Q: Which surface of the target, a bacterial HicB family antitoxin from a type II toxin-antitoxin system, does this 92-residue minibinder cover?

The target sequence is: MGTLKYKRYEGTAEVDMDRCVCRGKILFINDLVIYEAESPAALKKAFEEAVDDYIETCAELGREPKKPLKGQFNVRISPELHKDASLRAIHDGITLNELVGKAISAFVHSGAEVNYNYHYVSVAQSDNNFNTWLSSPYTGTQFFEGTAHATAN

The starting binder is: NNPGGSLTAWFRIRGGKLSFLVMYDGKPFLVKRPPRPSLSEDQKLESFLELLREEYELLDPEEEDERELRNAIGVAIRALEEIIEERRRRAQ

Backbone model:
């Protein structure tokens, strides 16, 4: 699955058949930035405009626009697979964490080579500043104010 | 639940784009609406609410990195619902 790329940002590209639009969001950020368009060409432009707007907004807020991946995450697997992976790690003299890392690397890199490394793939894959935000000098648009209610219990 | 805090959202419209700034657990989160110039303001608000609800359900509440953003989106959803309801009351 390919992604859109612009100024070091990546974004998704999907077709929403129910709404008859192309849609995506910027990946690998600790924010939600959605973009939409009526065609793939227009979606690429919408993505680029969303990235530029996001960078500008982050600069106004004085914060980093991109959250780096840390290499830590949770995964849930069947108890049987957990047992089999643990036994294999013991046999190979490595930690379960090391085995999982090797398995992910093998899958991710063999997925990129599927067309010319078929034998390898068959074995591996089974034939992958906000105070300024409180003021509202608008020209031609309405200002909206809102406070989300908090339940502090 | 996260005890001990108010949840606050502010929002801004600039060039037809709606942005929420949500403070959750002392951290700022941005939630930005896609530009849809062909829609009326009410249609933009309702379309955005639908997209926020979809994104909220896609994020995993048990994944640490996704939980905070998910909760911030939840705050934005509640704020947007209040804005829409308030606009309906004023139109009567």
């Amino acid at each position: 699955m390919g992604t859109l790329k612009y100024k070091r940002y990546e974004g998704t590209a999907e077709v929403d058949m129910d709404r008859c639009v192309c849609r995506g969001k910027i990946l690998f950020i600790n924010d939600l930035v959605i973009y939409e368009a009526e065609s793939p060409a227009a979606l690429k432009k919408a993505f680029e405009e969303a990235v530029d707007d996001y960078i500008e907004t982050c600069a106004e807020l004085g914060r980093e626009p991109k959250k780096p991946l840390k290499g830590q995450f949770n995964v849930r697997i069947s108890p049987e697979l957990h047992k089999d992976a643990s036994l294999r790690a013991i046999h190979d003299g490595i930690t379960l964490n090391e085995l999982v890392g090797k398995a992910i690397s093998a899958f991710v890199h063999s997925g990129a080579e599927v067309n010319y490394n078929y034998h390898y793939v068959s074995v591996a894959q089974s034939d992958n500043n906000f105070n300024t935000w409180l003021s509202s000098p608008y020209t031609g648009t309405q200002f909206f104010e809102g406070t989300a209610h908090a339940t502090a219990n | 639940n996260n005890p001990g805090g108010s949840l606050t959202a502010w929002f801004r419209i600039r060039g037809g784009k709606l942005s929420f700034l949500v403070m959750y657990d002392g951290k700022p989160f941005l939630v930005k609406r896609p530009p849809r110039p062909s829609l009326s303001e009410d249609q933009k608000l309702e379309s955005f609410l639908e997209l926020l609800r979809e994104e909220y359900e896609l994020l995993d509440p048990e994944e640490e990195d996704e939980r905070e953003l998910r909760n911030a989106i939840g705050v934005a959803i509640r704020a947007l619902e209040e804005i829409i309801e308030e606009r309906r009351r004023r139109a009567q």

A: It covers an exposed target strand around Leu32 to Glu36, neighbouring strand residues, and a helix bearing Asp53, Thr57 and Glu60. The binder's third strand pairs with the exposed strand, while its first helix offers glutamates to the target's Arg19, Arg23 and Lys25. All structures and binding effects here are inferred by computation, not observed.

Q: True or false: mutating the binder's serine 19 to isoleucine is predicted to improve binding.

A: False, the two are predicted to tie. In the binder's second strand, Ser19 rests against the target's Trp133, whereas Ile19 finds no lasting partner in a shifted pose. A more hydrophobic side chain does not guarantee better packing. The starting design remains the incumbent, meaning the best so far and the basis for the next mutation.

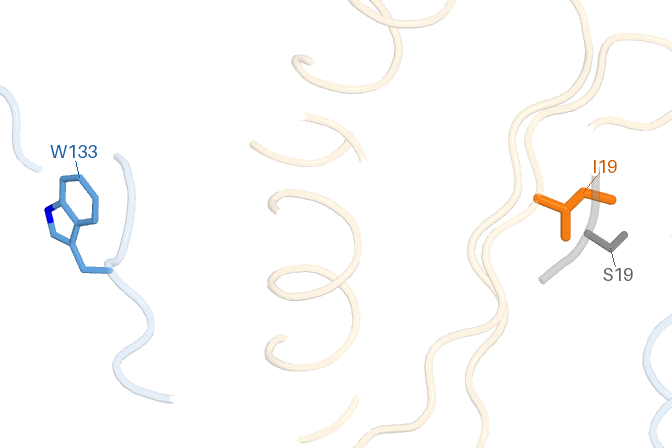
Serine 19 to isoleucine is shown with target Trp133, with the old side chain gray, the new one orange and target residues blue. Only one of the repeated predictions is pictured each time, with dashes for its possible hydrogen bonds; the discussion ignores those that don't recur across predictions.

Q: Gain, loss or no change from proline 28 to glutamine?

A: A predicted gain, and this variant becomes the incumbent. Pro28, in the binder's third strand, makes a backbone hydrogen bond to the target's Arg63, while Gln28 only grazes the target's Asp31, Leu61 and Arg63. The pose moves, and the binder's Arg33 gains a salt bridge to the target's Glu36. Glutamine may suit a strand better than proline, since its own contacts hardly explain the gain.

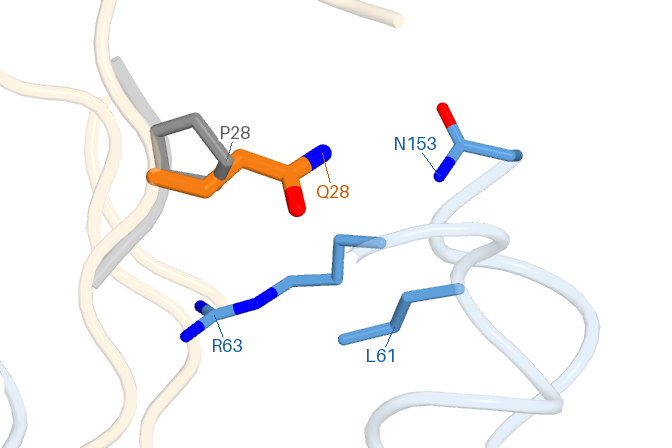
Proline 28 to glutamine is shown with target Leu61, Arg63 and Asn153, the old binder overlaid on the new pose.

Q: Is glycine 74 to isoleucine likely to hurt the interaction?

A: No, predicted binding stays about the same, so the incumbent holds. Gly74, in the binder's second helix, has no stable target contact, and Ile74 merely brushes the target's Phe130. Elsewhere, the binder's Lys32 gains packing against the target's Thr57 but loses its backbone bond to the target's Ile34.

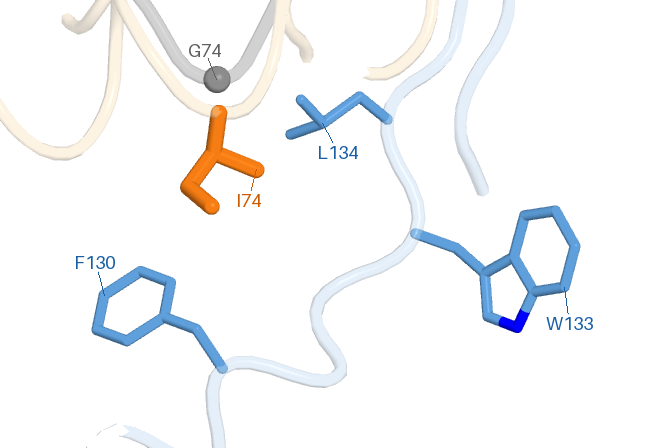
Glycine 74 to isoleucine is shown with target Phe130, Trp133 and Leu134.

Q: What is the verdict on lysine 32 to phenylalanine?

A: Unfavourable; predicted binding goes down. The binder's Lys32 pairs its backbone with the target's Leu32 and Ile34, lies against Val33, and reaches the target helix for a salt bridge to Asp53 and a hydrogen bond to Thr57. Phe32 trades all this for packing against the target's Ile34 and Glu36. An aromatic ring cannot replace those polar links, which probably explains the loss. Lysine stays.

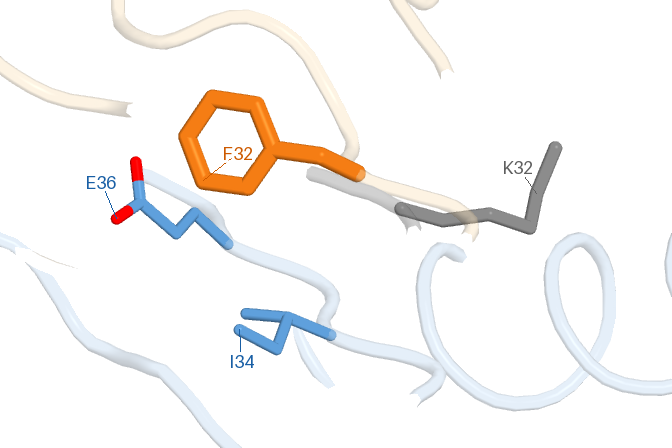
Lysine 32 to phenylalanine is shown with target Ile34 and Glu36, the old binder overlaid on the new pose.

Q: True or false: the arginine 33 to phenylalanine variant would outperform the incumbent.

A: True, it is predicted to bind better, and it takes over. The binder gives up the salt bridge from Arg33 to the target's Glu36 for a light touch of Phe33 on the target's Ile34. That contact is too slight to explain the result, though a hydrophobic residue comfortable in strands may suit this pairing.

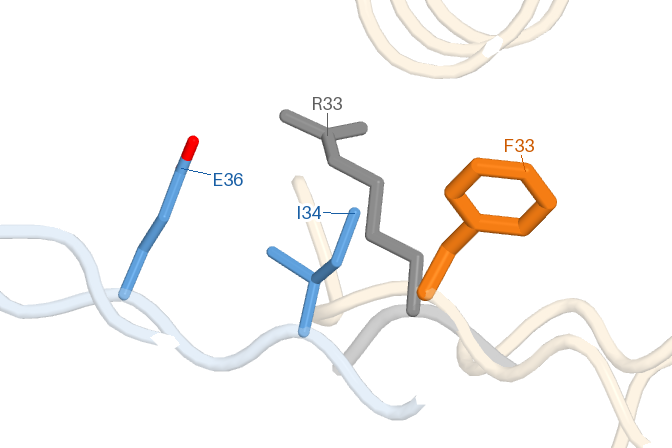
Arginine 33 to phenylalanine is shown with target Ile34 and Glu36.

Q: Gain, loss or no change from serine 47 to arginine?

A: No change is predicted, so serine stays. Ser47, in the binder's first helix, has no regular target partner. Arg47 forms salt bridges with the target's Asp16 and Glu36 but also approaches its Arg19 and Arg23. On this patch of mixed charge, attraction and repulsion may cancel.

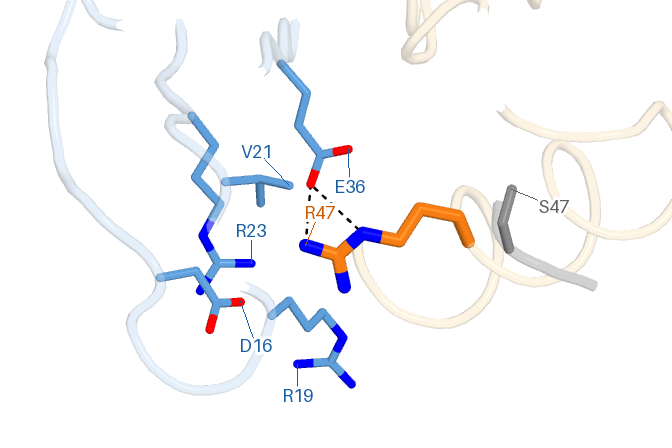
Serine 47 to arginine is shown with target Asp16, Arg19, Val21, Arg23 and Glu36.

Q: Is tyrosine 24 to proline likely to weaken the interaction?

A: Yes, predicted binding suffers, and the mutation is dropped. Neither residue keeps contact with the target from this spot in the binder's second strand, so the cause is probably indirect. Proline restricts the backbone and lacks an amide hydrogen, which could disturb the binder's own sheet.

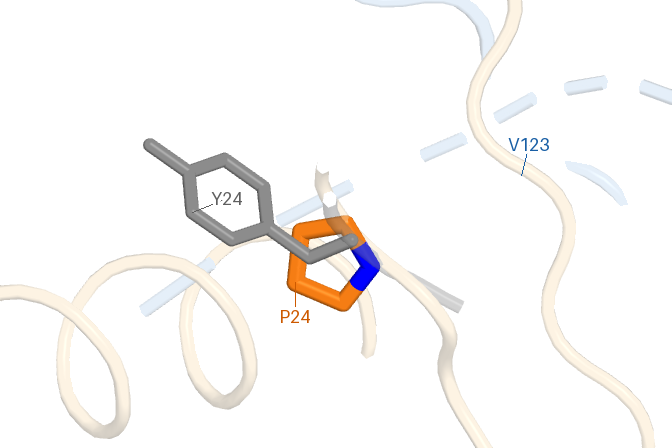
Tyrosine 24 to proline is shown with target Val123, the old binder overlaid on the new pose.

Q: What verdict does arginine 67 to lysine get?

A: Neutral; predicted binding is flat, and the incumbent stands. The mutation preserves a positive charge in the binder's second helix, where neither side chain steadily engages the target.

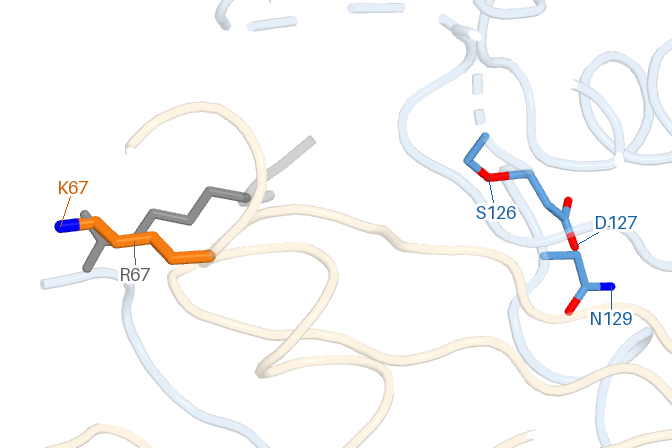
Arginine 67 to lysine is shown with target Ser126, Asp127 and Asn129.

Q: True or false: leucine 51 to phenylalanine would beat the incumbent.

A: False, it is predicted to bind worse. From the binder's first helix, Leu51 nestles against the target's Arg23 and Ile34, while Phe51 meets the target's Leu32 and Ile34. The pose shifts, and the binder's Glu54 loses its salt bridge to the target's Arg19. The larger ring may displace the helix, and leucine is kept.

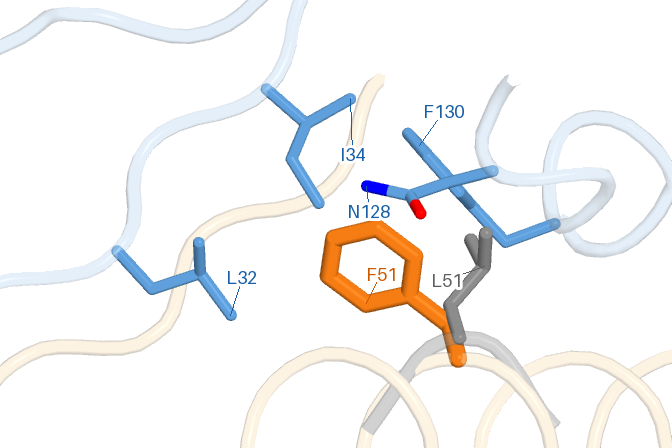
Leucine 51 to phenylalanine is shown with target Leu32, Ile34, Asn128 and Phe130, the old binder overlaid on the new pose.

Q: Does leucine 7 to alanine bring a gain, a loss or no change?

A: No change in predicted binding, so leucine stays. Leu7, in the binder's first strand, leans on the target's Trp133. Ala7 instead pairs its backbone with the target's Ala150, and nearby binder residues also pair with the target's tail. These added hydrogen bonds bring no apparent net benefit.

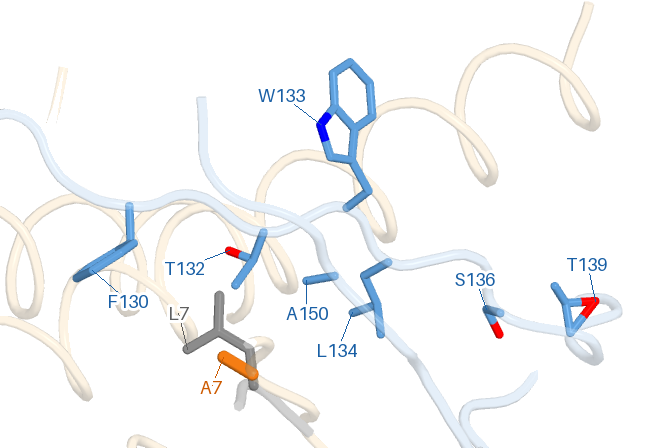
Leucine 7 to alanine is shown with target residues including Trp133 and Ala150.

Q: Would isoleucine 73 to phenylalanine hurt the interaction?

A: No, it is expected to stay about the same, leaving the incumbent in place. Both side chains reach from the binder's second helix to the target's Leu32, suggesting that either hydrophobic shape covers it adequately.

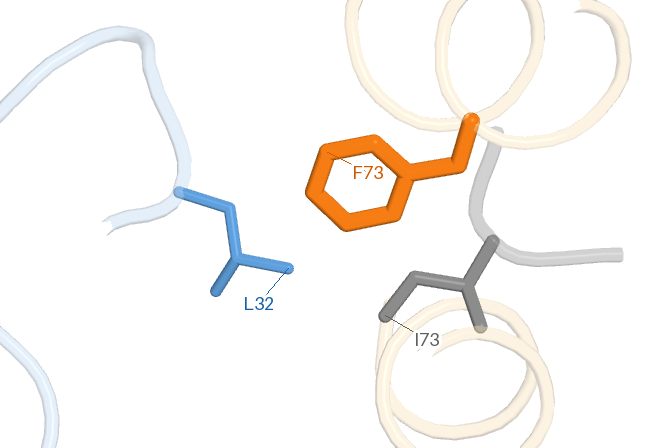
Isoleucine 73 to phenylalanine is shown with target Leu32.

Q: What is the verdict on arginine 87 to asparagine?

A: Neutral; computed binding is level, and arginine remains. This position lies late in the binder's second helix, where neither residue holds on to the target, so the charge appears to matter little.

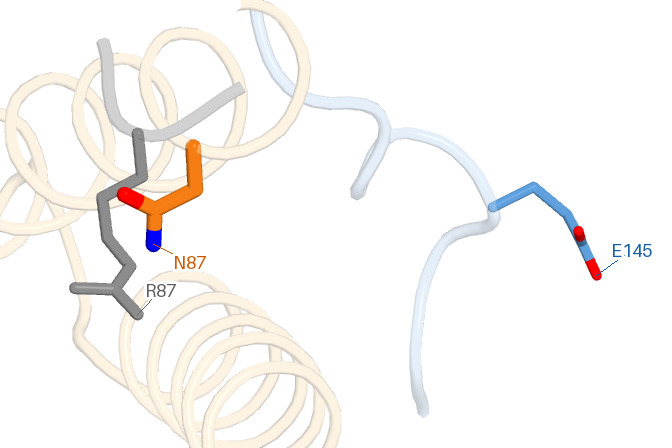
Arginine 87 to asparagine is shown with target Glu145.

Q: True or false: the proline 34 to valine variant would outperform the incumbent.

A: True, predicted binding improves, making it the new incumbent. The binder's Pro34 sits against the target's Ile34, Tyr35 and Glu36. Val34 forms backbone hydrogen bonds with the target's Ile34 and Glu36 and packs against its Tyr35 and Ala50. The binder's Phe33 also settles onto the target's Ile34 and Glu36. Valine favours strands and supplies the amide hydrogen that proline lacks, which probably lets the pairing extend.

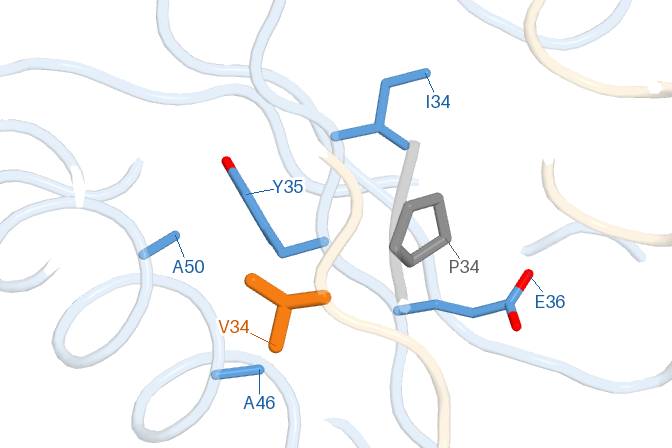
Proline 34 to valine is shown with target Ile34, Tyr35, Glu36, Ala46 and Ala50.

Q: Gain, loss or no change from leucine 7 to glycine?

A: No change is predicted, and the incumbent holds. The binder's Leu7 now only skims the target's Ala152, and Gly7 has no persistent contact. Together with the alanine variant, this suggests that the side chain contributes little.

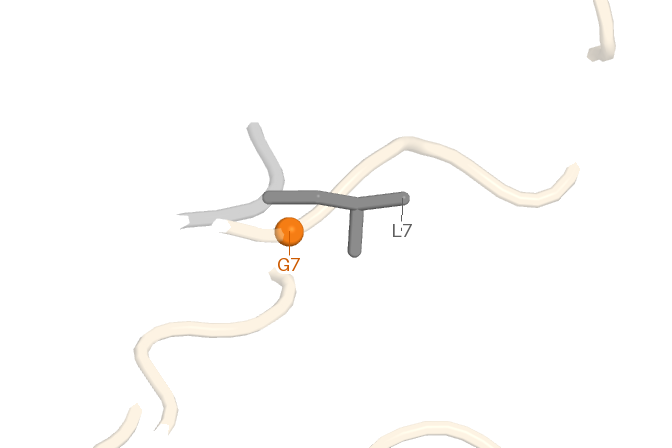
Leucine 7 to glycine is shown with the old binder overlaid on the new pose and no target residue near enough to draw.

Q: Is threonine 8 to glutamate likely to harm binding?

A: No, modelled binding is much the same, so threonine stays. Thr8, in the binder's first strand, lightly touches the target's His149, while Glu8 finds no steady partner for its charge. There seems to be little to lose here.

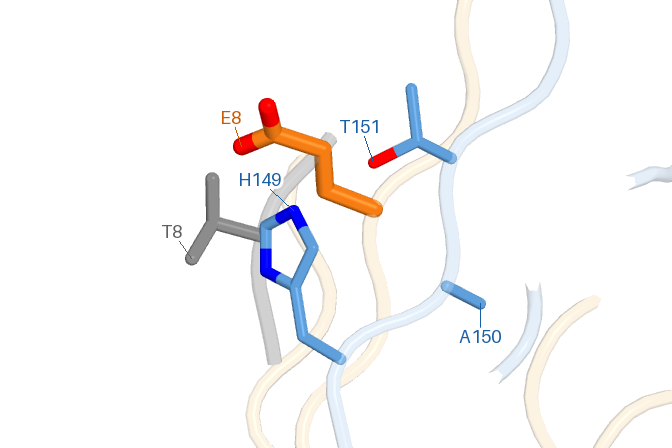
Threonine 8 to glutamate is shown with target His149, Ala150 and Thr151.

Q: What verdict would you give glutamate 57 to aspartate?

A: Neutral; predicted binding is flat, and the incumbent is unchanged. The mutation shortens an acidic side chain in the binder's first helix, and neither version maintains contact with the target.

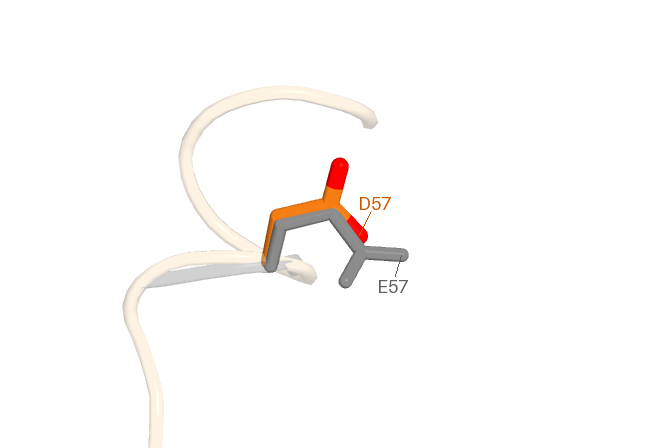
Glutamate 57 to aspartate is shown with the old binder overlaid on the new pose and no target residue near enough to draw.

Q: Which variant ranks best overall?

A: The one combining proline 28 to glutamine, arginine 33 to phenylalanine and proline 34 to valine, all in the binder's third strand. It is predicted to bind far better than the start, with a confidently modelled interface.

Its sequence is: NNPGGSLTAWFRIRGGKLSFLVMYDGKQFLVKFVPRPSLSEDQKLESFLELLREEYELLDPEEEDERELRNAIGVAIRALEEIIEERRRRAQ

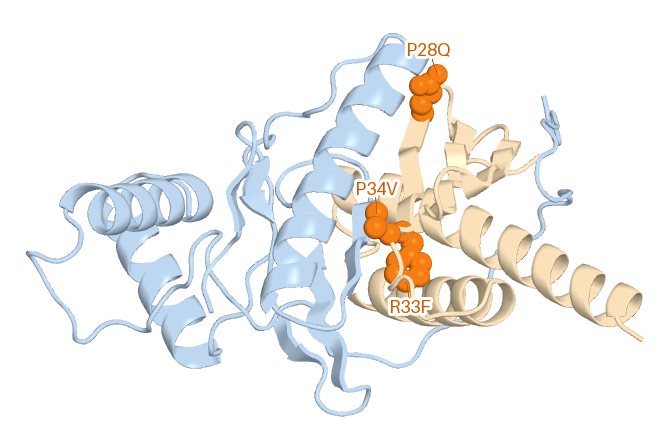
The whole final complex is shown with the target pale blue, the binder pale orange and side chains that differ from the start as orange spheres.

Q: What does this target want from a binder?

A: The predictions favour a strand that pairs with the target's backbone from Leu32 to Glu36. Along it, the binder's hydrophobic Leu30 fits against the target's Tyr54 and Leu61, and its long, positive Lys32 reaches the target's Asp53 and Thr57. Glutamine is preferred to proline at binder position 28, and hydrophobic, strand-friendly residues suit positions 33 and 34.

Around that strand, the binder's Leu51 covers the target's Ile34, and its position 73 accepts isoleucine or phenylalanine. Complementary charges line the modelled rim, though no variant tests them directly: the binder's Arg12, Arg14 and Arg36 meet target glutamates, and its Glu50 and Glu55 meet the target's Arg19 and Lys25.

The predictions disfavour proline at binder strand positions 24, 28 and 34, and phenylalanine in place of the binder's Lys32 or Leu51. They show no reward for added backbone pairing with the target's tail, or for an arginine that gains salt bridges while crowding like charges.